# Fitting a nanobody to a tail assembly chaperone

The surface in question on this tail assembly chaperone pairs the strands near its N-terminus with a neighboring helix, and it mixes hydrophobic side chains with acidic ones. The binder is a nanobody, whose variable loops are called CDR1, CDR2 and CDR3.

Target sequence: MDILVGIKGNTFKMVFNLKVFRTLGKVWNLPSLPEVMERVSLIENIESGSFEVYEVLYDLIFQAIDCCPGNQIKISKEEIENLEISELMELAQGMTEGITASFPDSKTEEDTEKKITAPEN

Starting nanobody: QLQLVESGGGLVQAGGSLRLSCTASGRPVKMGWFRQGPGKEREFVALIISIDGSTYYADSVKGRFTISRDNAKNTLYLQMNSLKSEDTAVYYCAASRVLTSNLESFYYWGKGTRVTVSS

Computed backbone of the complex, before any changes:
């Protein structure tokens, strides 16, 4: 499933495939897809404000873009770390939707309530 | 933080026209209009995608409403022609910085502008 994101006036495509998750396994020193997916699932808790959740999110955004062929502009980890919190929360929601659509069996049936109403920030 | 400000709502006679505007802070990749009529759930009206200018419309408004954007003013428009009493609603501007396959999913919402179509 393809996701498009606007960052600093540029548009990037994201992928959520085995290359991304295997690379994250190397970055996080995790030897299996289930362990990587468990750590990836932390992004569902972005509202906790946990620094670990942000670090997972930064790594996931970077690899989802970097592993995707066809992006004409490279993005740096620093650019991702400089995103506004509202941008990160929107990305976390969109990526959760994309990952869930890619791996429905890796996640229990969960009511992912979308924030379609006015924001509460 | 992305903020949306709608304007242009009002009272108009059936068969008439009205143009809604929405000014956005920031640079969203997707913008759209939704509406909520009395006693109804919020429903999709139209959207536009910034990367290629593609537009999508609800069947109930096709041929009567036109969505457009002025990139220089960072302003979204909804031209509403041949208005019917069924078009009476609060109209909401919506935007996202993320585009997924769920085209009608939006993250940021305006406060809305009221449109009343009288017979």

Every verdict on binding here is computed from predicted structures, and nothing is measured. Each design swaps residues in the parent, the best nanobody so far. Numbering runs sequentially along each chain and follows no antibody scheme.

## 1. Y107I

Tyr107, in CDR3, becomes isoleucine. The starting nanobody cannot be placed reliably on the target, so the tyrosine has no known partners. The swap is computed to be unfavorable and is dropped. Placement remains uncertain, leaving no contacts to explain why.

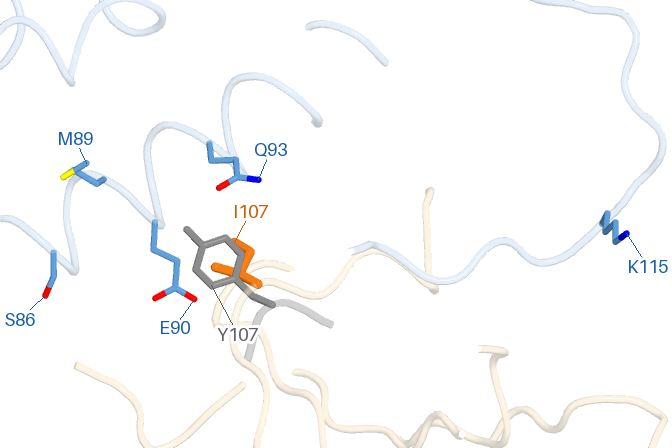
Y107I, with the old side chain gray, the new one orange, and target Ser86, Met89, Glu90, Gln93 and Lys115 blue. Each close-up shows one of several predicted models, with close polar atoms joined by dashes; a bond that most other predictions lack is treated as absent in the text.

## 2. S105Q

Ser105, a CDR3 residue whose partners are also unknown, becomes the longer glutamine. Computed binding goes down, and the parent stays. The model again settles on no clear arrangement, so the cause is open.

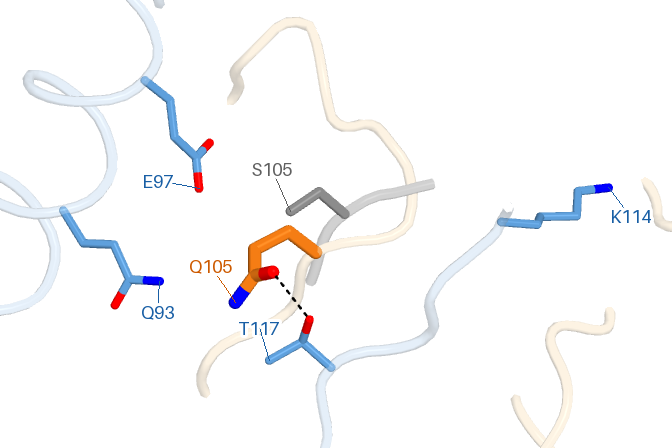
S105Q with target Gln93, Glu97, Lys114 and Thr117.

## 3. V98M and Y107F

In CDR3, Val98 becomes methionine and Tyr107 becomes phenylalanine; neither has dependable contacts in the parent. This design is predicted to bind better and becomes the parent.

A defined interface now appears. Met98 rests against target Val5, Leu91 and Gly94, and its backbone hydrogen-bonds to target Glu90. Phe107 lies against target Met89, Glu90, Gln93 and Lys115. Flexible methionine may fill the hydrophobic space between strand and helix while the ring covers the helix, but neither swap can be credited alone.

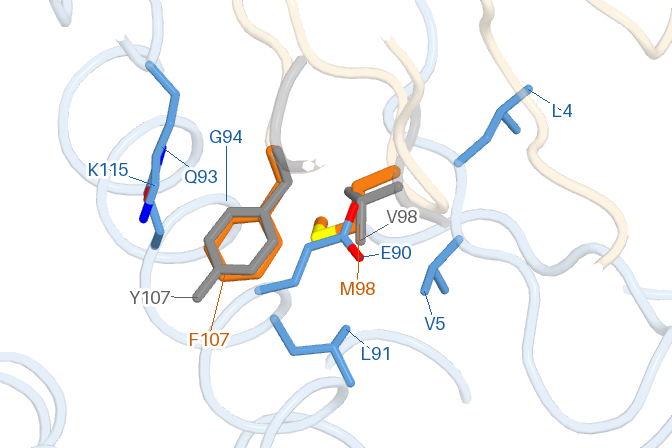
V98M and Y107F with target Leu4, Val5, Glu90, Leu91, Gln93, Gly94 and Lys115.

## 4. L103P and E104D

Midway along CDR3, Leu103, which contacts target Met1, becomes proline, and Glu104, which grazes target Lys114, becomes aspartate. The pair is expected to hurt badly and is discarded. The nanobody no longer docks convincingly. Proline may distort the loop while removing a hydrophobic contact, though the shorter acid could contribute.

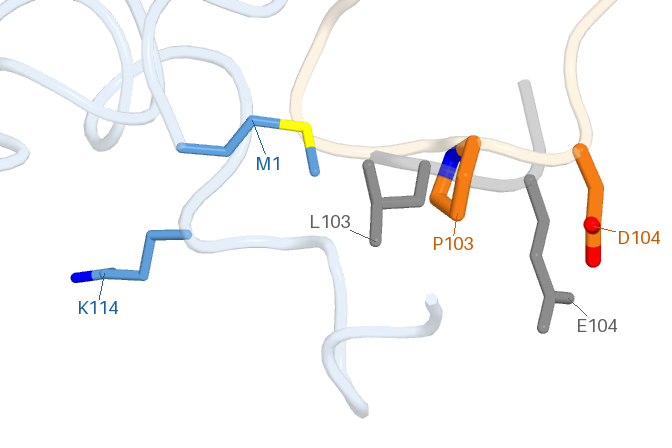
L103P and E104D with target Met1 and Lys114.

## 5. F107K

Lysine replaces Phe107, whose ring meets target Met89, Glu90, Gln93 and Lys115. The design is predicted to bind worse, so phenylalanine stays. Its position on the target becomes uncertain, which suggests that a positive charge cannot substitute for the ring, even near a glutamate.

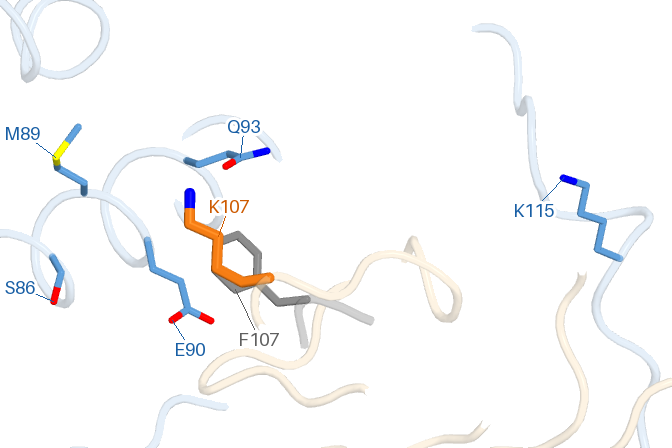
F107K with target Ser86, Met89, Glu90, Gln93 and Lys115.

## 6. S105N

Ser105, hydrogen-bonded to target Glu97, becomes asparagine. Computed binding is about level, and the parent is kept. Asparagine bonds to the same glutamate, so either small polar residue seems to serve.

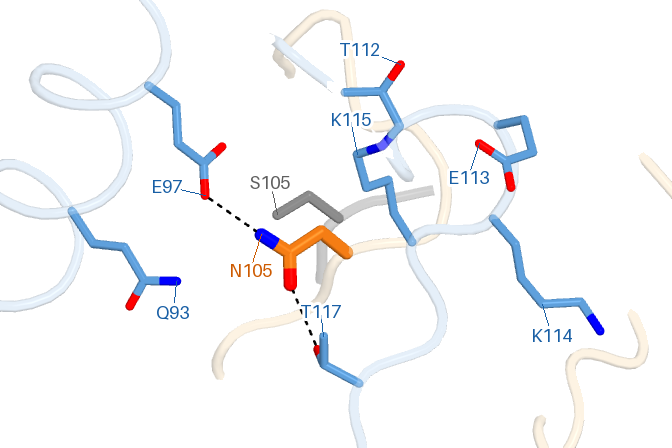
S105N with target Gln93, Glu97, Thr112 through Lys115, and Thr117.

## 7. T100E and L103Y

CDR3's Thr100, which touches target Gly94 and hydrogen-bonds to target Glu97, becomes glutamate. Leu103, against target Met1, becomes tyrosine. The combination is computed to be strongly unfavorable and is left behind. No trustworthy placement survives. Repulsion from target Glu97 is plausible, as is crowding by the tyrosine, and this design cannot separate them.

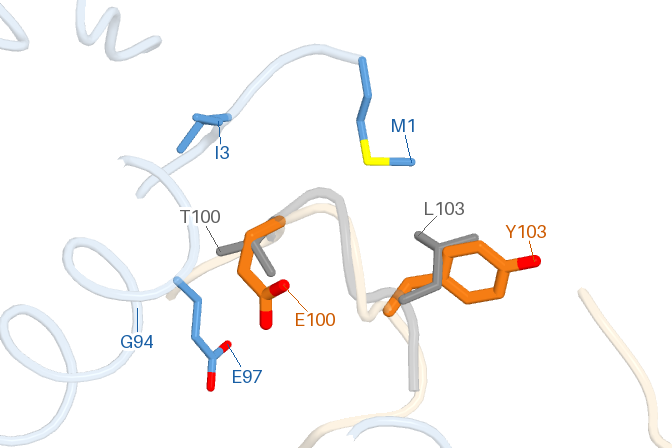
T100E and L103Y with target Met1, Ile3, Gly94 and Glu97.

## 8. R97Y

Tyrosine replaces Arg97, early in CDR3. The arginine leans on target Glu87 and Glu90 and forms a salt bridge with the latter, while its backbone hydrogen-bonds to target Gly6 and Glu90. Computed binding goes up sharply, making this the new parent.

Tyr97 keeps both backbone bonds and the contact with target Glu87. Binder Tyr108 moves its hydrogen bond from target Glu90 to Ser86, and both it and binder Gln1 settle against that serine. This rearrangement may be worth more than the lost salt bridge.

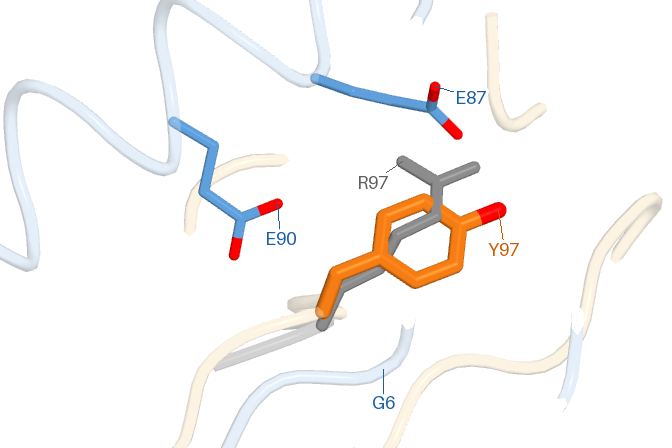
R97Y with target Gly6, Glu87 and Glu90.

## 9. S96R

Neighboring Ser96, which only brushes target Glu90, becomes arginine. The design is predicted to bind far worse and is set aside.

Arg96 forms salt bridges with target Glu90 and Glu97. However, binder Tyr97 shifts from target Glu87 to Glu90, and binder Tyr108 loses its hydrogen bonds to target Ser86. The new charge pairs apparently fail to repay that disruption.

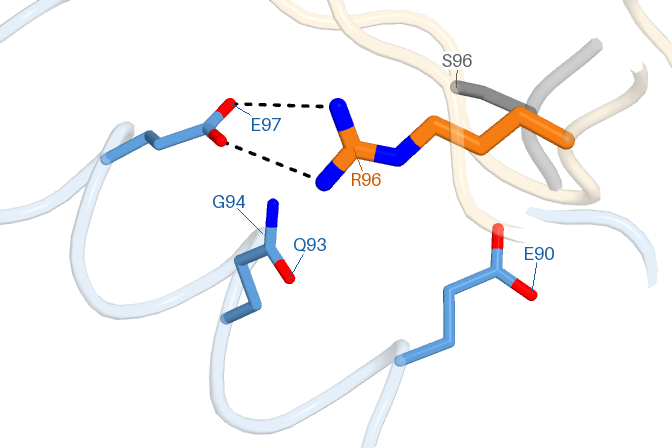
S96R with target Glu90, Gln93, Gly94 and Glu97.

## 10. T100A

Thr100, now in light contact with target Met1, Ile3, Gly94 and Glu97, shrinks to alanine. The swap is expected to hurt, so threonine remains. Alanine finds no consistent partner, and binder Trp109 leaves target Pro119. Threonine's extra reach and hydroxyl probably matter even when its contacts look faint.

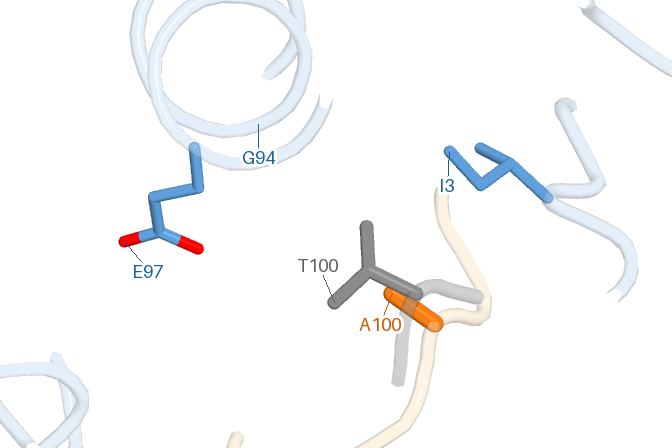
T100A with target Ile3, Gly94 and Glu97.

## 11. I51L

In CDR2, Ile51 sits against target Leu4 and is swapped for leucine. Predicted binding is essentially unchanged, and the parent stands. Leucine reaches target Thr11 as well as Leu4, but the two isomers seem to offer equally useful hydrophobic surface.

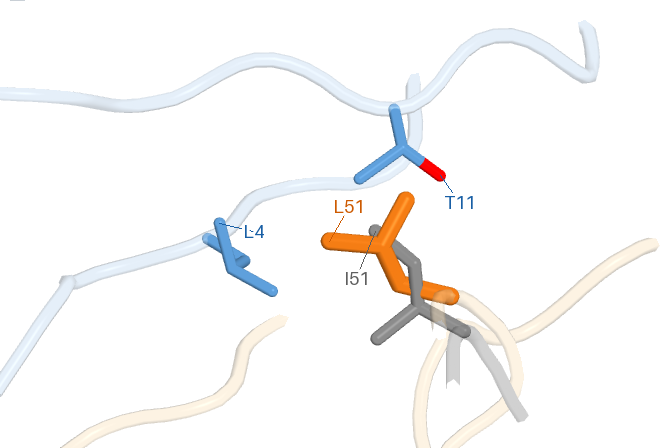
I51L with target Leu4 and Thr11.

## 12. Y97L

Leucine replaces Tyr97, which contacts target Glu87 and bonds through its backbone to target Gly6 and Glu90. This is computed to be unfavorable, and tyrosine is retained.

Leu97 preserves those interactions and adds packing against target Glu90, yet binder Tyr108 loses its packing and a hydrogen bond at target Ser86. The ring at 97 may therefore position Tyr108 in a way that neither leucine nor arginine does.

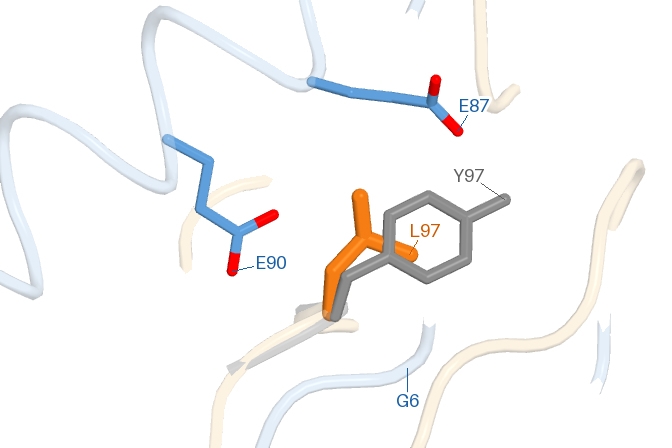
Y97L with target Gly6, Glu87 and Glu90.

## 13. S105N

Ser105, which lies against target Ile116 in the current parent, again becomes asparagine. The swap is computed to be roughly neutral and is not adopted. Asn105 exchanges that contact for a hydrogen bond to target Glu97, apparently an even trade.

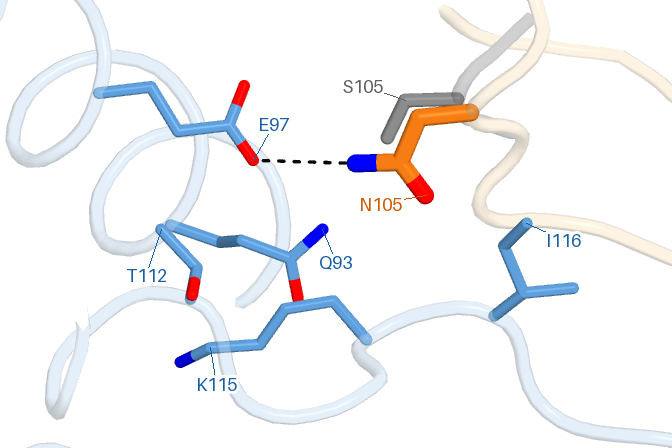
S105N with target Gln93, Glu97, Thr112, Lys115 and Ile116.

## 14. N102T and Y108T

Two CDR3 residues become threonine: Asn102, which touches target Thr112, and Tyr108, which rests on target Ser86 and hydrogen-bonds to its backbone and side chain. Computed binding goes down, so neither swap is kept.

Thr102 has no lasting contact, Thr108 merely skims target Glu90, and binder Tyr97 gains contact with that glutamate. Losing the hold on target Ser86 is a likely cost, although N102T may share the blame.

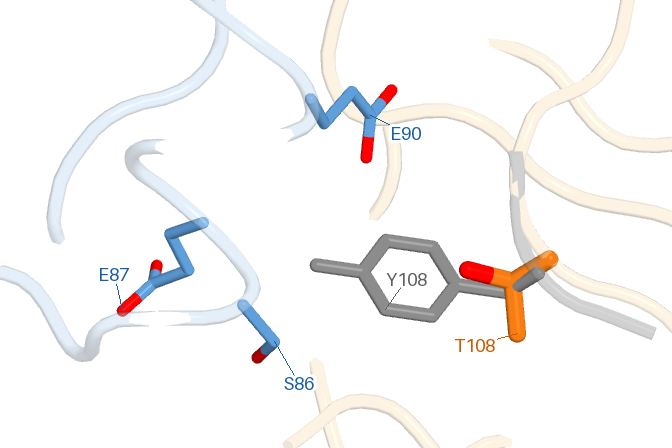
Y108T with target Ser86, Glu87 and Glu90.

## 15. V29L

In CDR1, Val29 only just reaches target Val5, Gly6 and Thr11, and it is lengthened to leucine. The swap is computed to be favorable and passes into the parent.

Leu29 nestles against target Leu4, Val5 and Gly6. Fuller coverage of this nonpolar strand seems to outweigh two lost contacts: binder Tyr97 with target Glu87, and binder Trp109 with target Pro119.

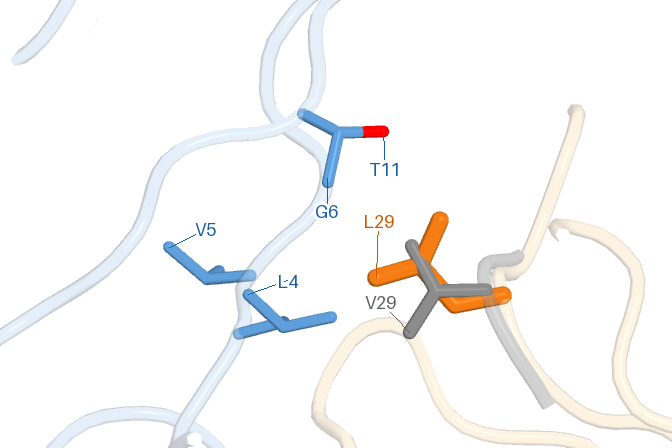
V29L with target Leu4, Val5, Gly6 and Thr11.

## 16. Y108S

Tyr108, packed against and hydrogen-bonded to target Ser86, becomes serine. Computed binding goes down steeply, and tyrosine stays.

Ser108 makes only glancing contact with target Glu90, and the nanobody shifts. Binder Gln1, Met98 and Phe107 lose packing against target Ser86, Glu90 and Met89, respectively. Binder Ser105 gains a hydrogen bond to target Glu97, and Phe107 reaches target Gly94. Such widespread change suggests that Tyr108 anchors the nanobody's orientation.

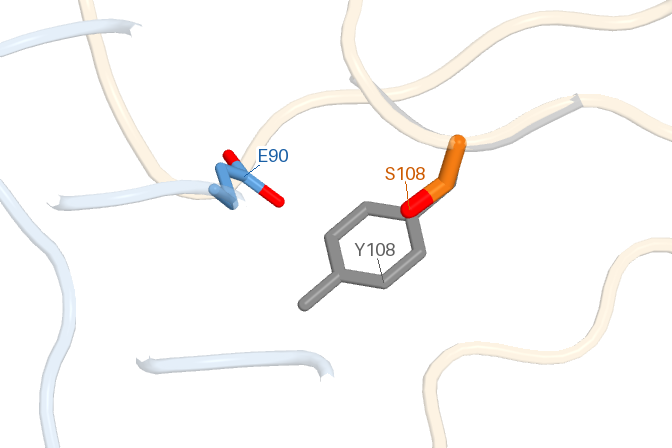
Y108S with target Glu90, the old binder overlaid on the new pose.

## 17. F107L

Phe107, now covering target Met89 and Glu90, becomes leucine. The swap is expected to hurt greatly and is rejected. Leu107 retains only target Glu90, to which binder Ser96 adds a hydrogen bond. Taken with the isoleucine and lysine designs, this suggests that the helix suits a broad, flat ring.

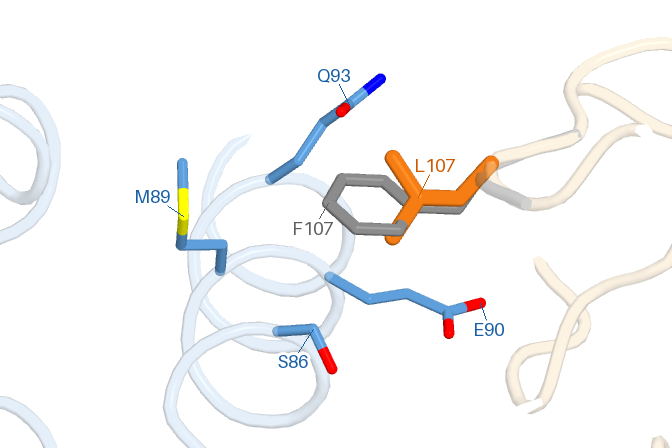
F107L with target Ser86, Met89, Glu90 and Gln93.

## 18. Y97R and Y108W

Tyr97, whose backbone bonds to target Gly6 and Glu90, returns to arginine, while Tyr108, on target Ser86, becomes tryptophan. The design is predicted to bind worse, leaving the parent in place.

Arg97 keeps the backbone bonds and regains its salt bridge to target Glu90. Trp108 still touches target Ser86 but hydrogen-bonds to Glu90 instead, and binder Ser105 bonds to target Glu97. Binder Gln1 and Leu29 lose packing against target Ser86 and Gly6, respectively, and Met98 loses its backbone bond to target Glu90. Those losses may explain the decline, but either swap could cause them.

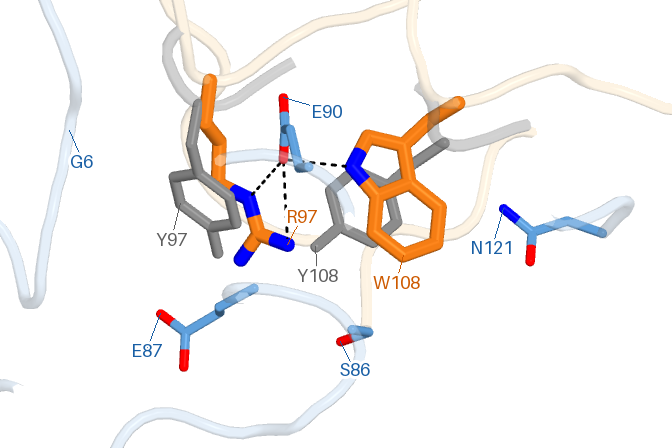
Y97R and Y108W with target Gly6, Ser86, Glu87, Glu90 and Asn121.

## The resulting nanobody

Design 15 is the best overall. It carries V29L, R97Y, V98M and Y107F, has a confidently modelled interface, and is predicted to bind far better than the start.

Final nanobody: QLQLVESGGGLVQAGGSLRLSCTASGRPLKMGWFRQGPGKEREFVALIISIDGSTYYADSVKGRFTISRDNAKNTLYLQMNSLKSEDTAVYYCAASYMLTSNLESFFYWGKGTRVTVSS

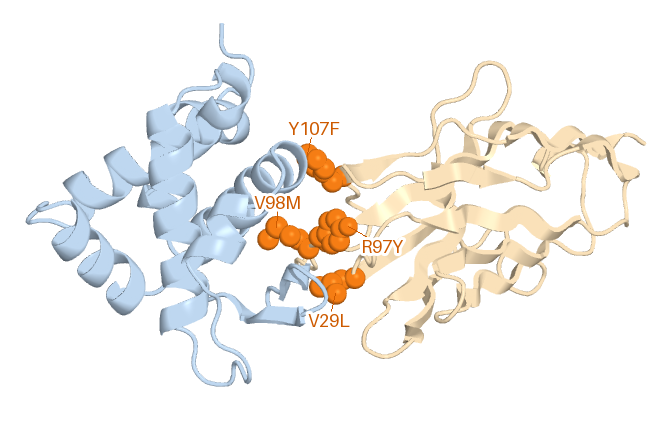
The final complex, with the target pale blue, the binder pale orange, and the side chains changed from the start as orange spheres.

## What this target wants

Along the target's N-terminal strand, the predictions favor backbone pairing surrounded by hydrophobic side chains. Binder Tyr97 and Leu99 pair with the backbone of target Gly6 and Leu4. Binder Leu29 covers that strand, Met98 spans strand and helix, and Leu103 meets target Met1.

Along the helix, they favor aromatic binder residues: phenylalanine at 107 over target Met89 and Glu90, tyrosine at 108 bonded to target Ser86, and tyrosine at 97 as its apparent support. Binder Gln1 joins them at target Glu84 and Ser86, while threonine suits position 100, hydrogen-bonding to target Glu97. Binder positions 51 and 105 tolerate conservative swaps.

The predictions argue against removing the rings at 97, 107 or 108, trimming Thr100, or making either paired swap involving Leu103. They also discourage adding positive charge simply because the helix is acidic: here, salt bridges appear to be worth less than keeping binder Tyr108 bonded to target Ser86.